User: The surface this nanobody covers is mostly strand, edged by loops. It offers a histidine, two phenylalanines and a glutamine to pack against, with glutamate and aspartate supplying negative charge. It belongs to the Killer toxin Kp4 domain-containing protein from Xylariales, perhaps one domain of it.
Target sequence: MKFFAATIILAAAAGTAVADSCNNGGEYCGQSLLNKGNYYDHIVQVLQASGQPTDNTHVVNSLFHCGSGGEIFFQSFCGNGCAGVGSLEDDTCL
Starting nanobody: EVQLVESGGGVVQPGGSLRLSCVASRIDLSIRAVAWYRQTPGNQRDWLATILPDGITDYADSVKGRFTVSRDNAKNTVYLQMNSLRPEDTALYYCRDKNRGYWGQGTLVTVSS

Folding the sequences together gives this model.
């Protein structure tokens, strides 16, 4: 009955941080999200929910899908690193 | 070479339904994020929906509730079910592998009375 999988006040947990830091539908390295705003706790929560390690390597080198309202979803871990070089568009694993 | 091939486009009346297919060769869609986009002449491609490797889906507000993305791993195929179609849904529809950025060639959907 409870289909608020959206108990995702995760974006709101950033307090008064600037919203709209990732484009809806885009793909971002964790490092790219950290560069855009206060994503660290949000990234850790998403990694935990996805059964992923939460060490710094996984925080910075995982690839995330950006949903509405700053919501992020775990996509994959980039074992050879994750690059967002030179673009506001989708990041990729190396 | 990697190929993504969309199919299922056509002409449909407003309120109708279509199901688009995206079939891949040389890559395994079951372990990839796959997204659907559409494009009208003179405009950028608009993101519509993504299905993640774990099966979680996300949608643009413009299509939420009307479009459903799904995957059949046995056929290496991702689908876009489009219901309650409107004239403004007329566009060239593309699938994209989001892990490497590969695009398909597109399939045309026309919604007109």
């Amino acid at each position: 009955m409870k289909f608020f999988a959206a108990t995702i006040i995760l974006a709101a947990a950033a307090g008064t941080a600037v919203a709209d830091s990732c484009n809806n539908g885009g793909e971002y390295c964790g490092q790219s999200l950290l560069n855009k705003g206060n994503y660290y706790d949000h990234i850790v929560q998403v990694l935990q929910a996805s059964g992923q390690p939460t060490d710094n390597t996984h925080v910075v080198n995982s690839l995330f899908h950006c949903g509405s309202g700053g919501e992020i979803f775990f996509q994959s871990f980039c074992g050879n690193g994750c690059a967002g070089v030179g673009s506001l568009e989708d990041d990729t694993c190396l | 070479e990697v190929q993504l091939v969309e199919s299922g486009g056509g002409v449909v009346q407003p309120g109708g339904s279509l199901r688009l297919s995206c079939v891949a060769s040389r890559i395994d869609l079951s372990i990839r994020a796959v997204a659907w986009y559409r494009q009208t002449p003179g405009n950028q491609r608009d993101w519509l929906a993504t299905i993640l490797p774990d099966g979680i889906t996300d949608y643009a507000d413009s299509v939420k509730g009307r479009f459903t993305v799904s995957r059949d791993n046995a056929k290496n195929t991702v689908y876009l079910q489009m219901n309650s179609l409107r004239p403004e849904d007329t566009a060239l529809y593309y699938c994209r592998d989001k892990n490497r950025g590969y695009w398909g060639q597109g399939t045309l959907v026309t919604v007109s009375s």
How does the nanobody hold that surface?

Expert: Counting sequentially along each chain, the binder's CDR2 covers the strands: Leu52 packs on the target's His65, Phe73 and Gln75, Ile56 on Phe73, and Thr50 on His65, while Asp58 hydrogen-bonds to His65. Framework Trp47 packs on the target's Asn24, Gly25 and His65, and Ala33 in CDR1 rests on Gln75. In CDR3, Arg96 and Lys98 form salt bridges with target acids, and Asn99 hydrogen-bonds to Gln75. These structures, and every outcome we discuss, are computed by a prediction model; no experiment has confirmed them.

User: Start with D58Y. What happens when that CDR2 aspartate becomes a tyrosine?

Expert: Asp58 both packs on the target's His65 and hydrogen-bonds to it. The substitution brings a large predicted loss, so the starting design remains the best design so far. The model no longer settles on a placement for the nanobody, leaving no reliable contacts for Tyr58. Tyrosine is bulkier and lacks aspartate's charge, so it probably cannot fill the same role beside His65.

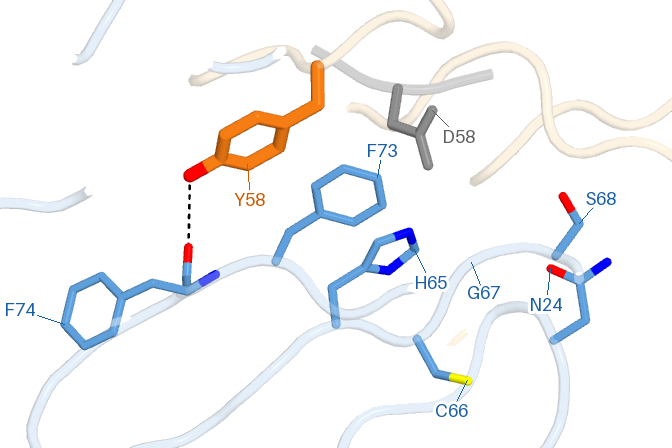
Close-up of D58Y, with the old side chain gray, the new one orange and target residues including His65 and Phe73 blue. These views use one predicted model apiece and draw its polar contacts as dashes; some don't hold up in repeat predictions, and the text doesn't count them.

User: Next, a triple mutant: A33L, T50S and K98Y together.

Expert: Ala33 packs on the target's Gln75 and Thr50 on His65. Lys98 does more: its side chain hydrogen-bonds to the backbone of Gly25, packs on Glu27, and forms salt bridges with Glu27 and Asp90. Together the three substitutions cause a large predicted loss, and the best design so far is unchanged. The binding arrangement becomes uncertain. Losing the lysine's positive charge may contribute, but this mutant cannot say which substitution does the damage.

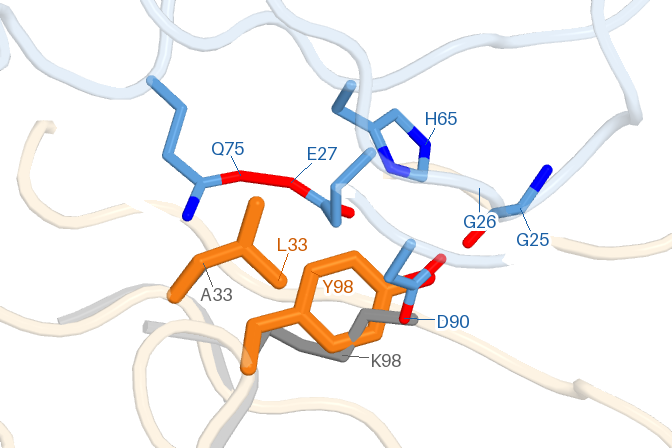
Close-up of A33L and K98Y, laid onto the earlier design's pose, with target residues including Glu27, Gln75 and Asp90.

User: What about D28I, in CDR1?

Expert: Asp28 has no steady contact with the target. Replacing it with isoleucine still gives a plain predicted loss, so Asp28 stays. Ile28 makes no steady contact either, and the interface contacts don't explain the result.

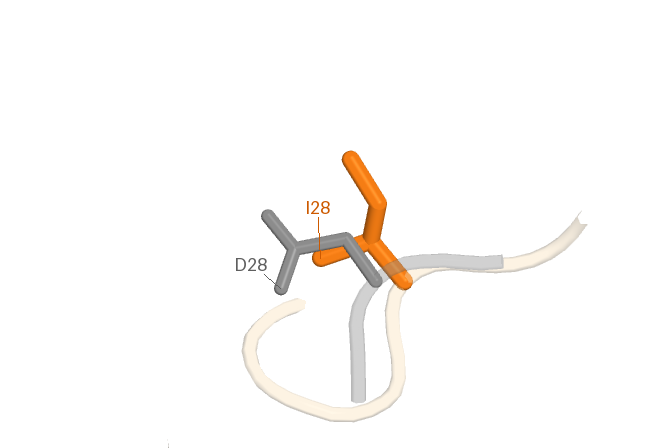
Close-up of D28I, where no target residue is close enough to be drawn.

User: Then L52Q, which swaps a greasy side chain for a polar one of similar length.

Expert: Leu52 packs on the target's His65, Phe73 and Gln75, a central piece of the CDR2 contact. The predicted loss is large, and leucine is kept. With Gln52 the model can't place the complex with confidence. Glutamine's polar end is probably a poor substitute for leucine against phenylalanine.

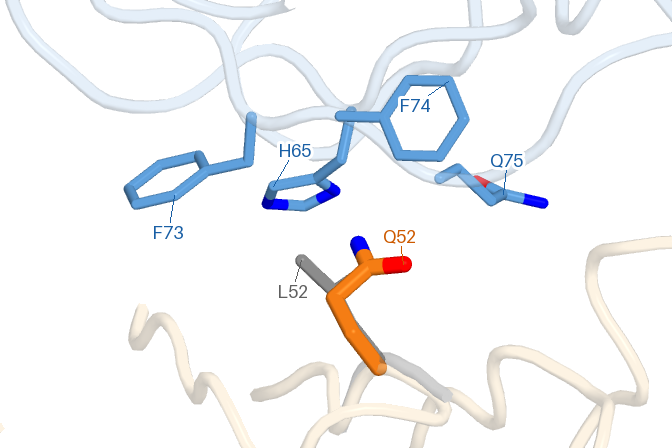
Close-up of L52Q, laid onto the earlier design's pose, with target residues His65, Phe73, Phe74 and Gln75.

User: Would an aromatic ring do there instead? Try L52Y.

Expert: The residue being replaced is the same Leu52, with the same three target partners. Tyrosine also costs the design heavily in the predictions, and the best design so far doesn't move. Again no dependable pose emerges. Tyrosine can pack, but it is larger than leucine and carries a polar hydroxyl, so the likely problem is fit.

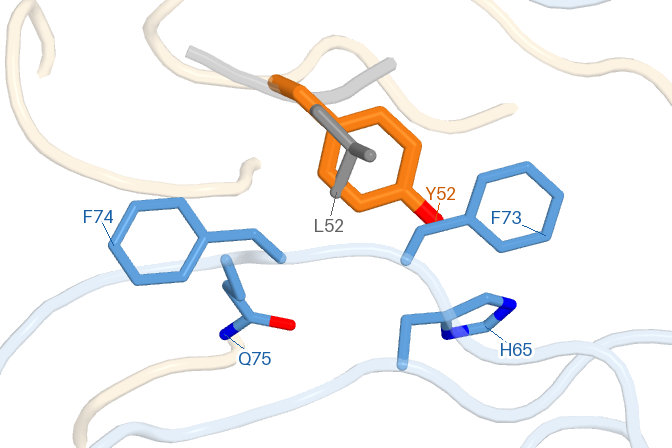
Close-up of L52Y beside the target's His65, Phe73, Phe74 and Gln75.

User: Back to CDR1, with A33H.

Expert: Ala33 is a small side chain packed on the target's Gln75. Histidine in its place produces a large predicted loss, and alanine is retained. The model is no longer sure how the two proteins meet. Histidine is much bulkier, which suggests there is little spare room at this point.

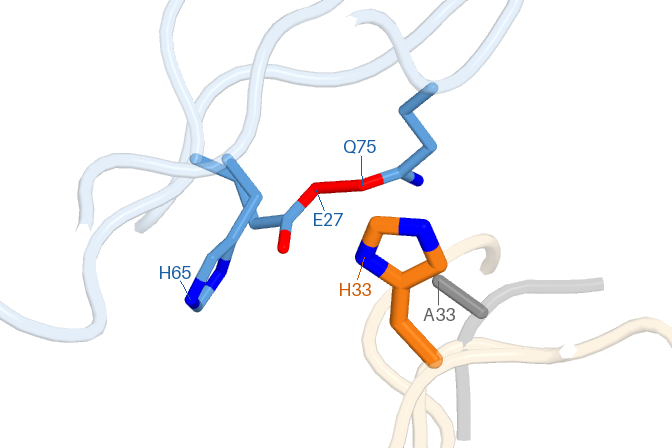
Close-up of A33H, with the target's Glu27, His65 and Gln75.

User: And T50H?

Expert: Thr50 packs on the target's His65, so this substitution would set one histidine near another. It is a large predicted loss, and threonine stays in the best design so far. No trustworthy placement comes back for His50. The new ring is considerably larger than threonine, so crowding is a reasonable inference.

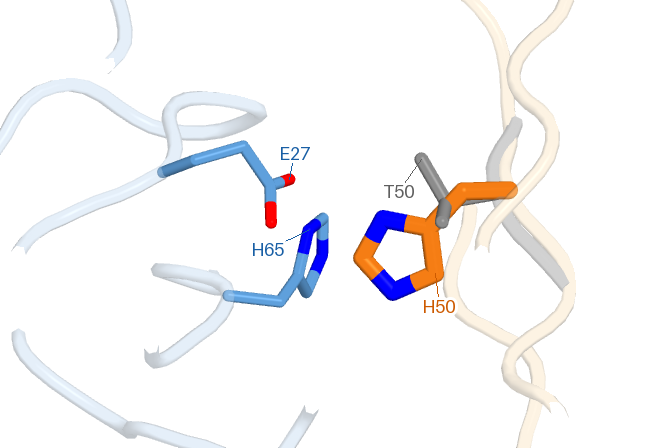
Close-up of T50H, laid onto the earlier design's pose, with the target's Glu27 and His65.

User: Now three at once: D28T, N99D and R100Y.

Expert: Asp28 touches nothing steadily, Asn99 hydrogen-bonds to the target's Gln75, and Arg100 only grazes Cys93. The combination gives a large predicted gain, and all three substitutions are carried forward. Asp99 now hydrogen-bonds to both Gln75 and Ser76, and its backbone pairs with that of Cys93. Tyr100 packs on Cys93, while Thr28 still has no steady contact. The broader CDR3 contact probably helps, though the credit can't be divided among the three.

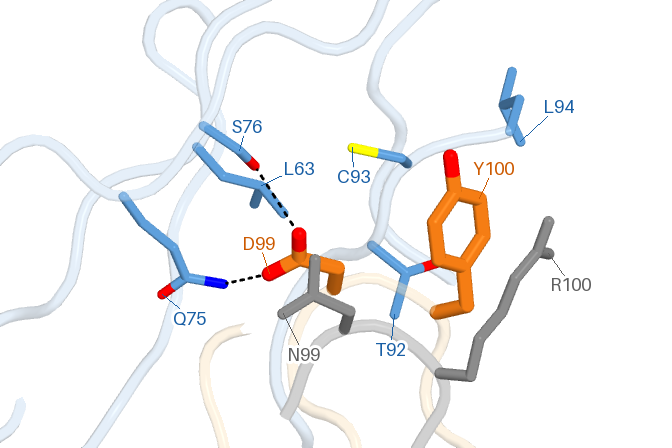
Close-up of N99D and R100Y, with target residues including Gln75, Ser76, Cys93 and Leu94.

User: On that new background, what does T50N do?

Expert: Thr50 still packs on the target's His65. Asparagine there means a large predicted loss, so the best design so far keeps its threonine. The pose becomes unreliable once more. Asparagine is only slightly larger than threonine but more polar, and it lacks the methyl group, so this spot seems to tolerate little change.

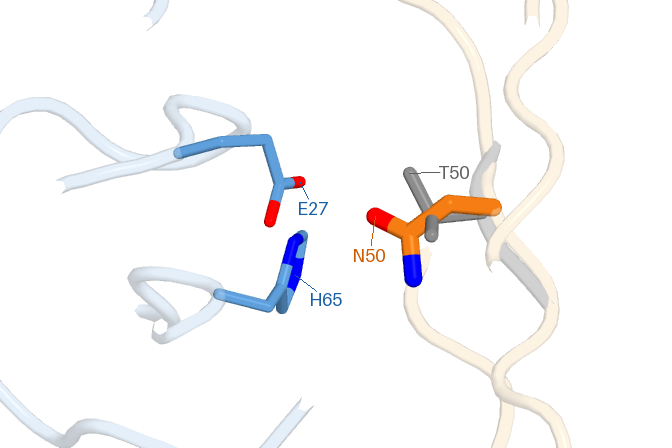
Close-up of T50N, laid onto the earlier design's pose, with the target's Glu27 and His65.

User: Consider L52W, D58N and G101D in one mutant.

Expert: Leu52 packs on the target's His65, Phe73 and Gln75; Asp58 packs on His65 and hydrogen-bonds to it; Gly101 makes only slight contact with Thr92. The trio suffers a large predicted loss and is dropped. The model offers no convincing complex. Tryptophan's size, the charge lost at 58 and the charge added at 101 are all possible causes, and nothing here separates them.

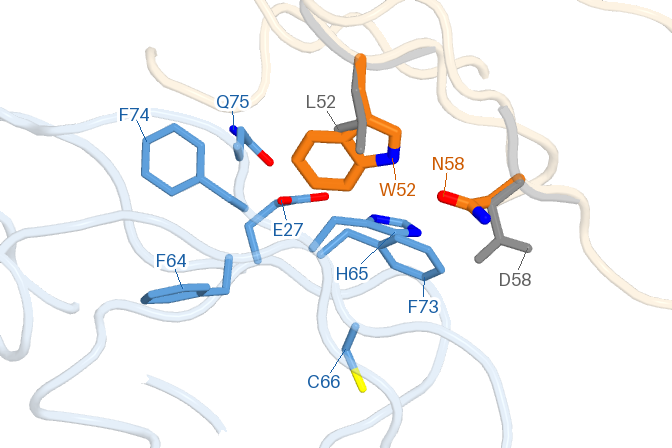
Close-up of L52W and D58N, laid onto the earlier design's pose, with target residues including His65, Phe73 and Gln75.

User: Glu27 is close to CDR1. Does A33K, with its positive charge, take advantage of it?

Expert: Ala33 packs only on the target's Gln75. The predictions give A33K a large loss, and the best design so far is unaltered. Lys33 gains no reliable partner, because the model has no settled pose to show one. As with histidine, the side chain is far larger than alanine, and size is the likelier obstacle.

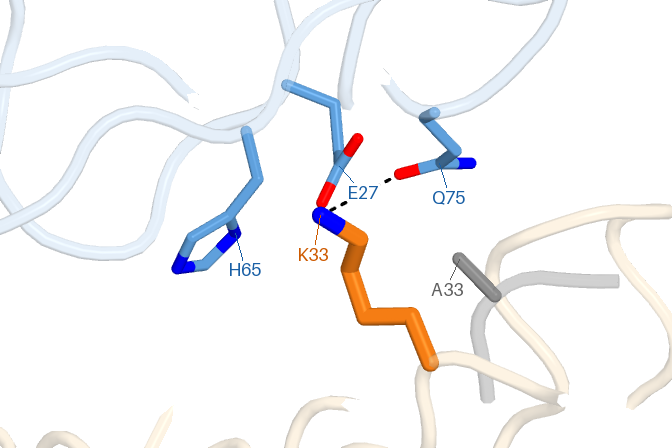
Close-up of A33K, with the target's Glu27, His65 and Gln75.

User: K98L removes a charge but keeps some bulk. How does it fare?

Expert: Lys98 hydrogen-bonds to the backbone of the target's Gly25, packs on Glu27, and forms salt bridges with Glu27 and Asp90. Leucine in its place is a large predicted loss, and lysine remains. Confidence in the pose disappears. Leucine can't form salt bridges, which probably matters greatly beside two acids.

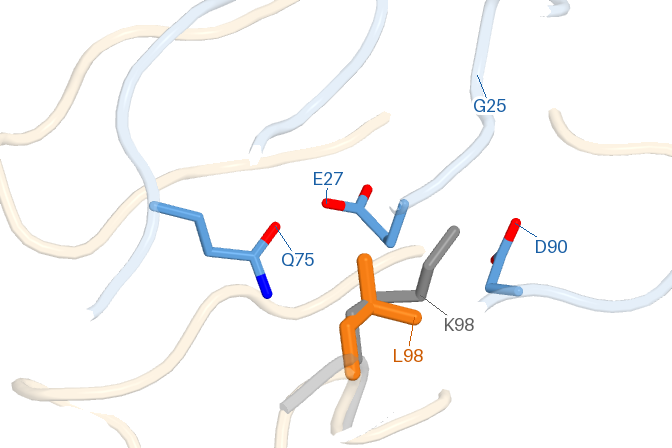
Close-up of K98L, laid onto the earlier design's pose, with the target's Gly25, Glu27, Gln75 and Asp90.

User: Histidine can at least carry a positive charge. What about K98H?

Expert: The contacts at stake are the same: Gly25's backbone, Glu27 and Asp90 on the target. K98H also takes a large predicted loss, leaving the best design so far as it was. No secure arrangement is found. Histidine is shorter than lysine and often uncharged, so it is probably a weak replacement for a salt-bridging residue.

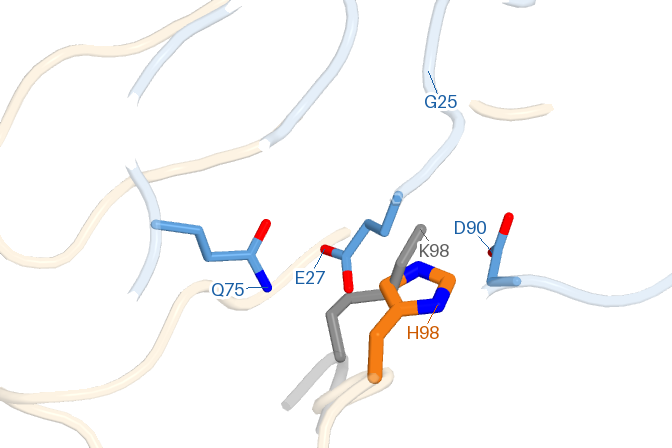
Close-up of K98H, with the target's Gly25, Glu27, Gln75 and Asp90.

User: Arginine keeps the charge. Here K98R comes with P53D and Y100N.

Expert: Lys98 holds the target's Gly25, Glu27 and Asp90 as before, Pro53 just brushes Gln75, and Tyr100 packs on Cys93. The mutant shows a large predicted loss, and none of its substitutions is kept. The complex can't be placed confidently. Asparagine gives up tyrosine's aromatic ring, which may hurt, but arginine at 98 can't be judged in this company.

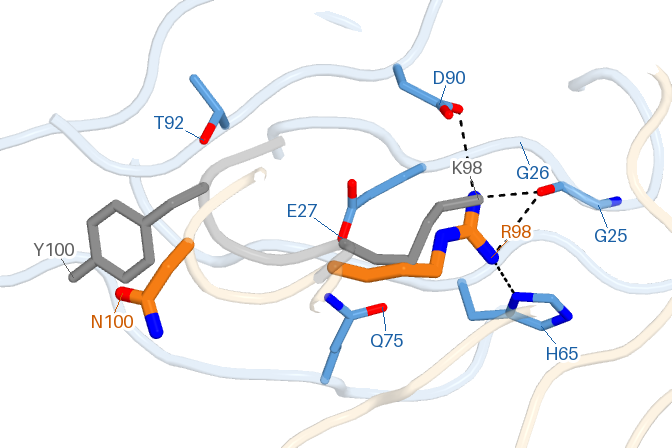
Close-up of K98R and Y100N, with target residues including Glu27, Asp90 and Thr92.

User: A33L appeared earlier in a triple mutant. What does it do alone?

Expert: Ala33 packs on the target's Gln75, and leucine would offer a larger greasy surface. Alone, A33L is a large predicted loss, and alanine holds its place. The pose is lost here too, so this substitution is damaging by itself on the present background. Leucine, histidine and lysine differ in chemistry but share extra bulk, which points to limited space.

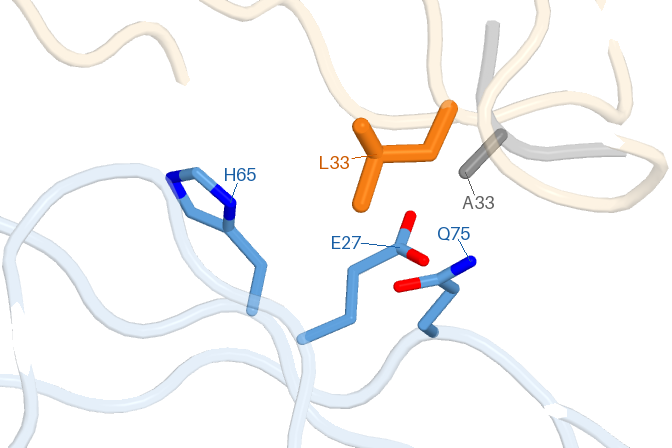
Close-up of A33L, with the target's Glu27, His65 and Gln75.

User: What if residue 99 goes back to asparagine, D99N?

Expert: Asp99 hydrogen-bonds to the target's Gln75 and Ser76, with a backbone pairing to Cys93. D99N is a plain predicted gain and becomes part of the best design so far. Asn99 makes the very same contacts, so they don't explain the improvement. They do show that the wider CDR3 contact doesn't require aspartate. The design now differs from the start only by D28T and R100Y.

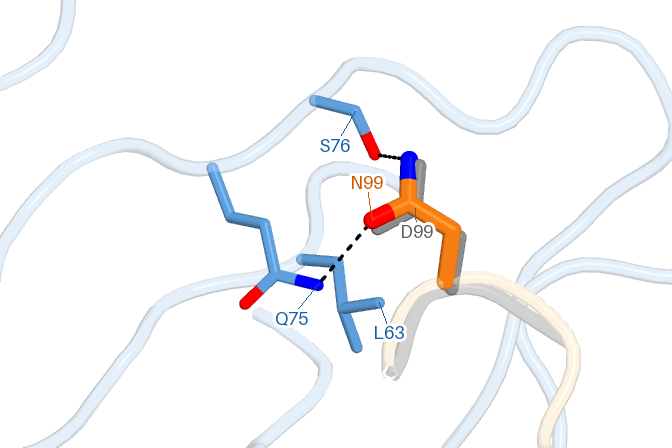
Close-up of D99N, with the target's Leu63, Gln75 and Ser76.

User: That leaves Tyr100 to examine. How about Y100S?

Expert: Tyr100 packs on the target's Cys93 and Leu94. Serine there is a large predicted loss, and tyrosine stays. Ser100 has no steady contact. Other bonds vanish too: Asp58's to the target's Asn24, Asn99's to Gln75, and Asn99's backbone pairing with Cys93. Serine is probably too small to replace the aromatic packing, and the surrounding contacts appear to depend on it.

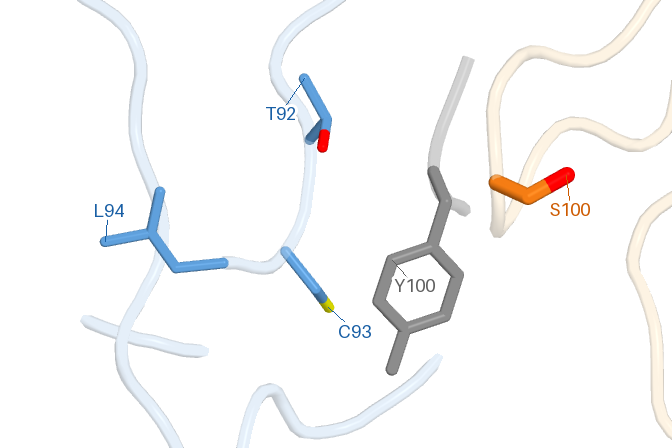
Close-up of Y100S, with the target's Thr92, Cys93 and Leu94.

User: Position 33 has been tried with larger residues. What about a smaller one, A33G?

Expert: Ala33 packs on the target's Gln75, and glycine removes even that methyl group. The result is a plain predicted gain, and A33G is carried forward. Gly33 only skims Gln75, and the backbone hydrogen bond from the binder's Lys98 to Gln75 is lost. Fewer contacts don't explain a gain, though relief of crowding would fit the failures of the larger side chains.

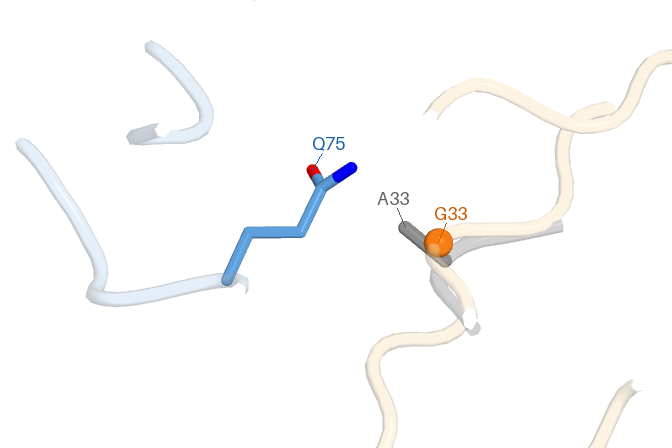
Close-up of A33G beside the target's Gln75.

User: And L52H?

Expert: Leu52 still packs on the target's His65, Phe73 and Gln75. Histidine brings a large predicted loss, so leucine is kept. The model can't commit to a pose. Like glutamine, histidine is more polar than leucine, and probably suits the greasy contact with Phe73 less well.

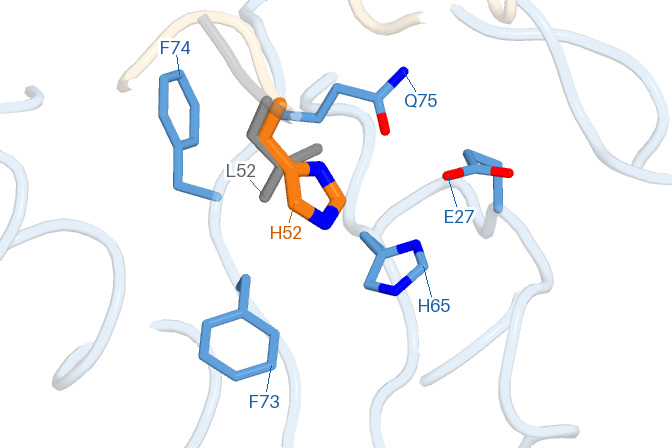
Close-up of L52H, laid onto the earlier design's pose, with target residues including His65, Phe73 and Gln75.

User: Which design comes out on top, and what does it change?

Expert: The best overall is the mutant reached with A33G. It carries D28T, A33G and R100Y relative to the start, with Asn99 back to its original identity, and its total predicted gain is large.
Final sequence: EVQLVESGGGVVQPGGSLRLSCVASRITLSIRGVAWYRQTPGNQRDWLATILPDGITDYADSVKGRFTVSRDNAKNTVYLQMNSLRPEDTALYYCRDKNYGYWGQGTLVTVSS

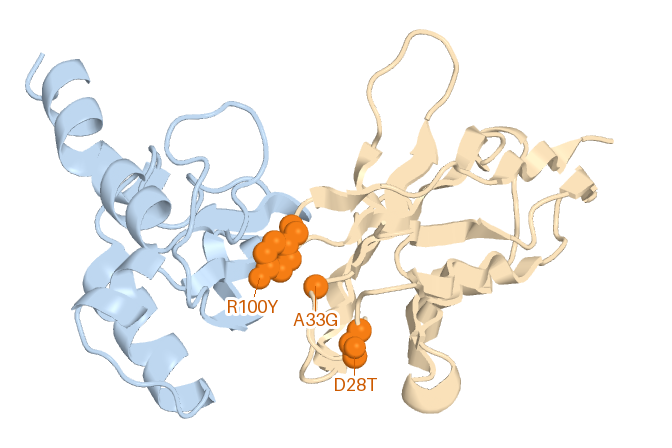
The whole final complex, with the target pale blue, the binder pale orange, and the side chains that differ from the start shown as orange spheres.

User: So what does this target want from a binder?

Expert: The predictions favor a greasy, closely fitted CDR2 over the target's strands. Leu52 is the clearest case: glutamine, tyrosine and histidine each fail alone against His65, Phe73 and Gln75. Thr50 should stay small, since histidine and asparagine both fail; serine was tried only in company. Asp58 is best kept for its bonds to His65 and Asn24. Tyrosine fails there, while asparagine is untested alone.

In CDR3, the predictions favor a long, positively charged side chain at 98, facing Glu27 and Asp90. Leucine and histidine fail there, and arginine remains an open question. Position 100 wants an aromatic residue against Cys93 and Leu94, as the serine mutant shows. At 99, asparagine makes the same contacts as aspartate and is predicted to do better.

Position 33 calls for the smallest residue available: glycine is favored over alanine, and everything larger fails. Position 28 is less clear. Isoleucine hurts without touching the target, and threonine arrives only within a successful group. Trp47, Ile56 and Arg96 also contact the target but were never varied, so their importance is untested.

The things to avoid are bulk at 33 and 50, polar replacements at 52, and loss of positive charge at 98. More contact isn't always better, either: A33G touches less of the target and is still predicted to improve the design.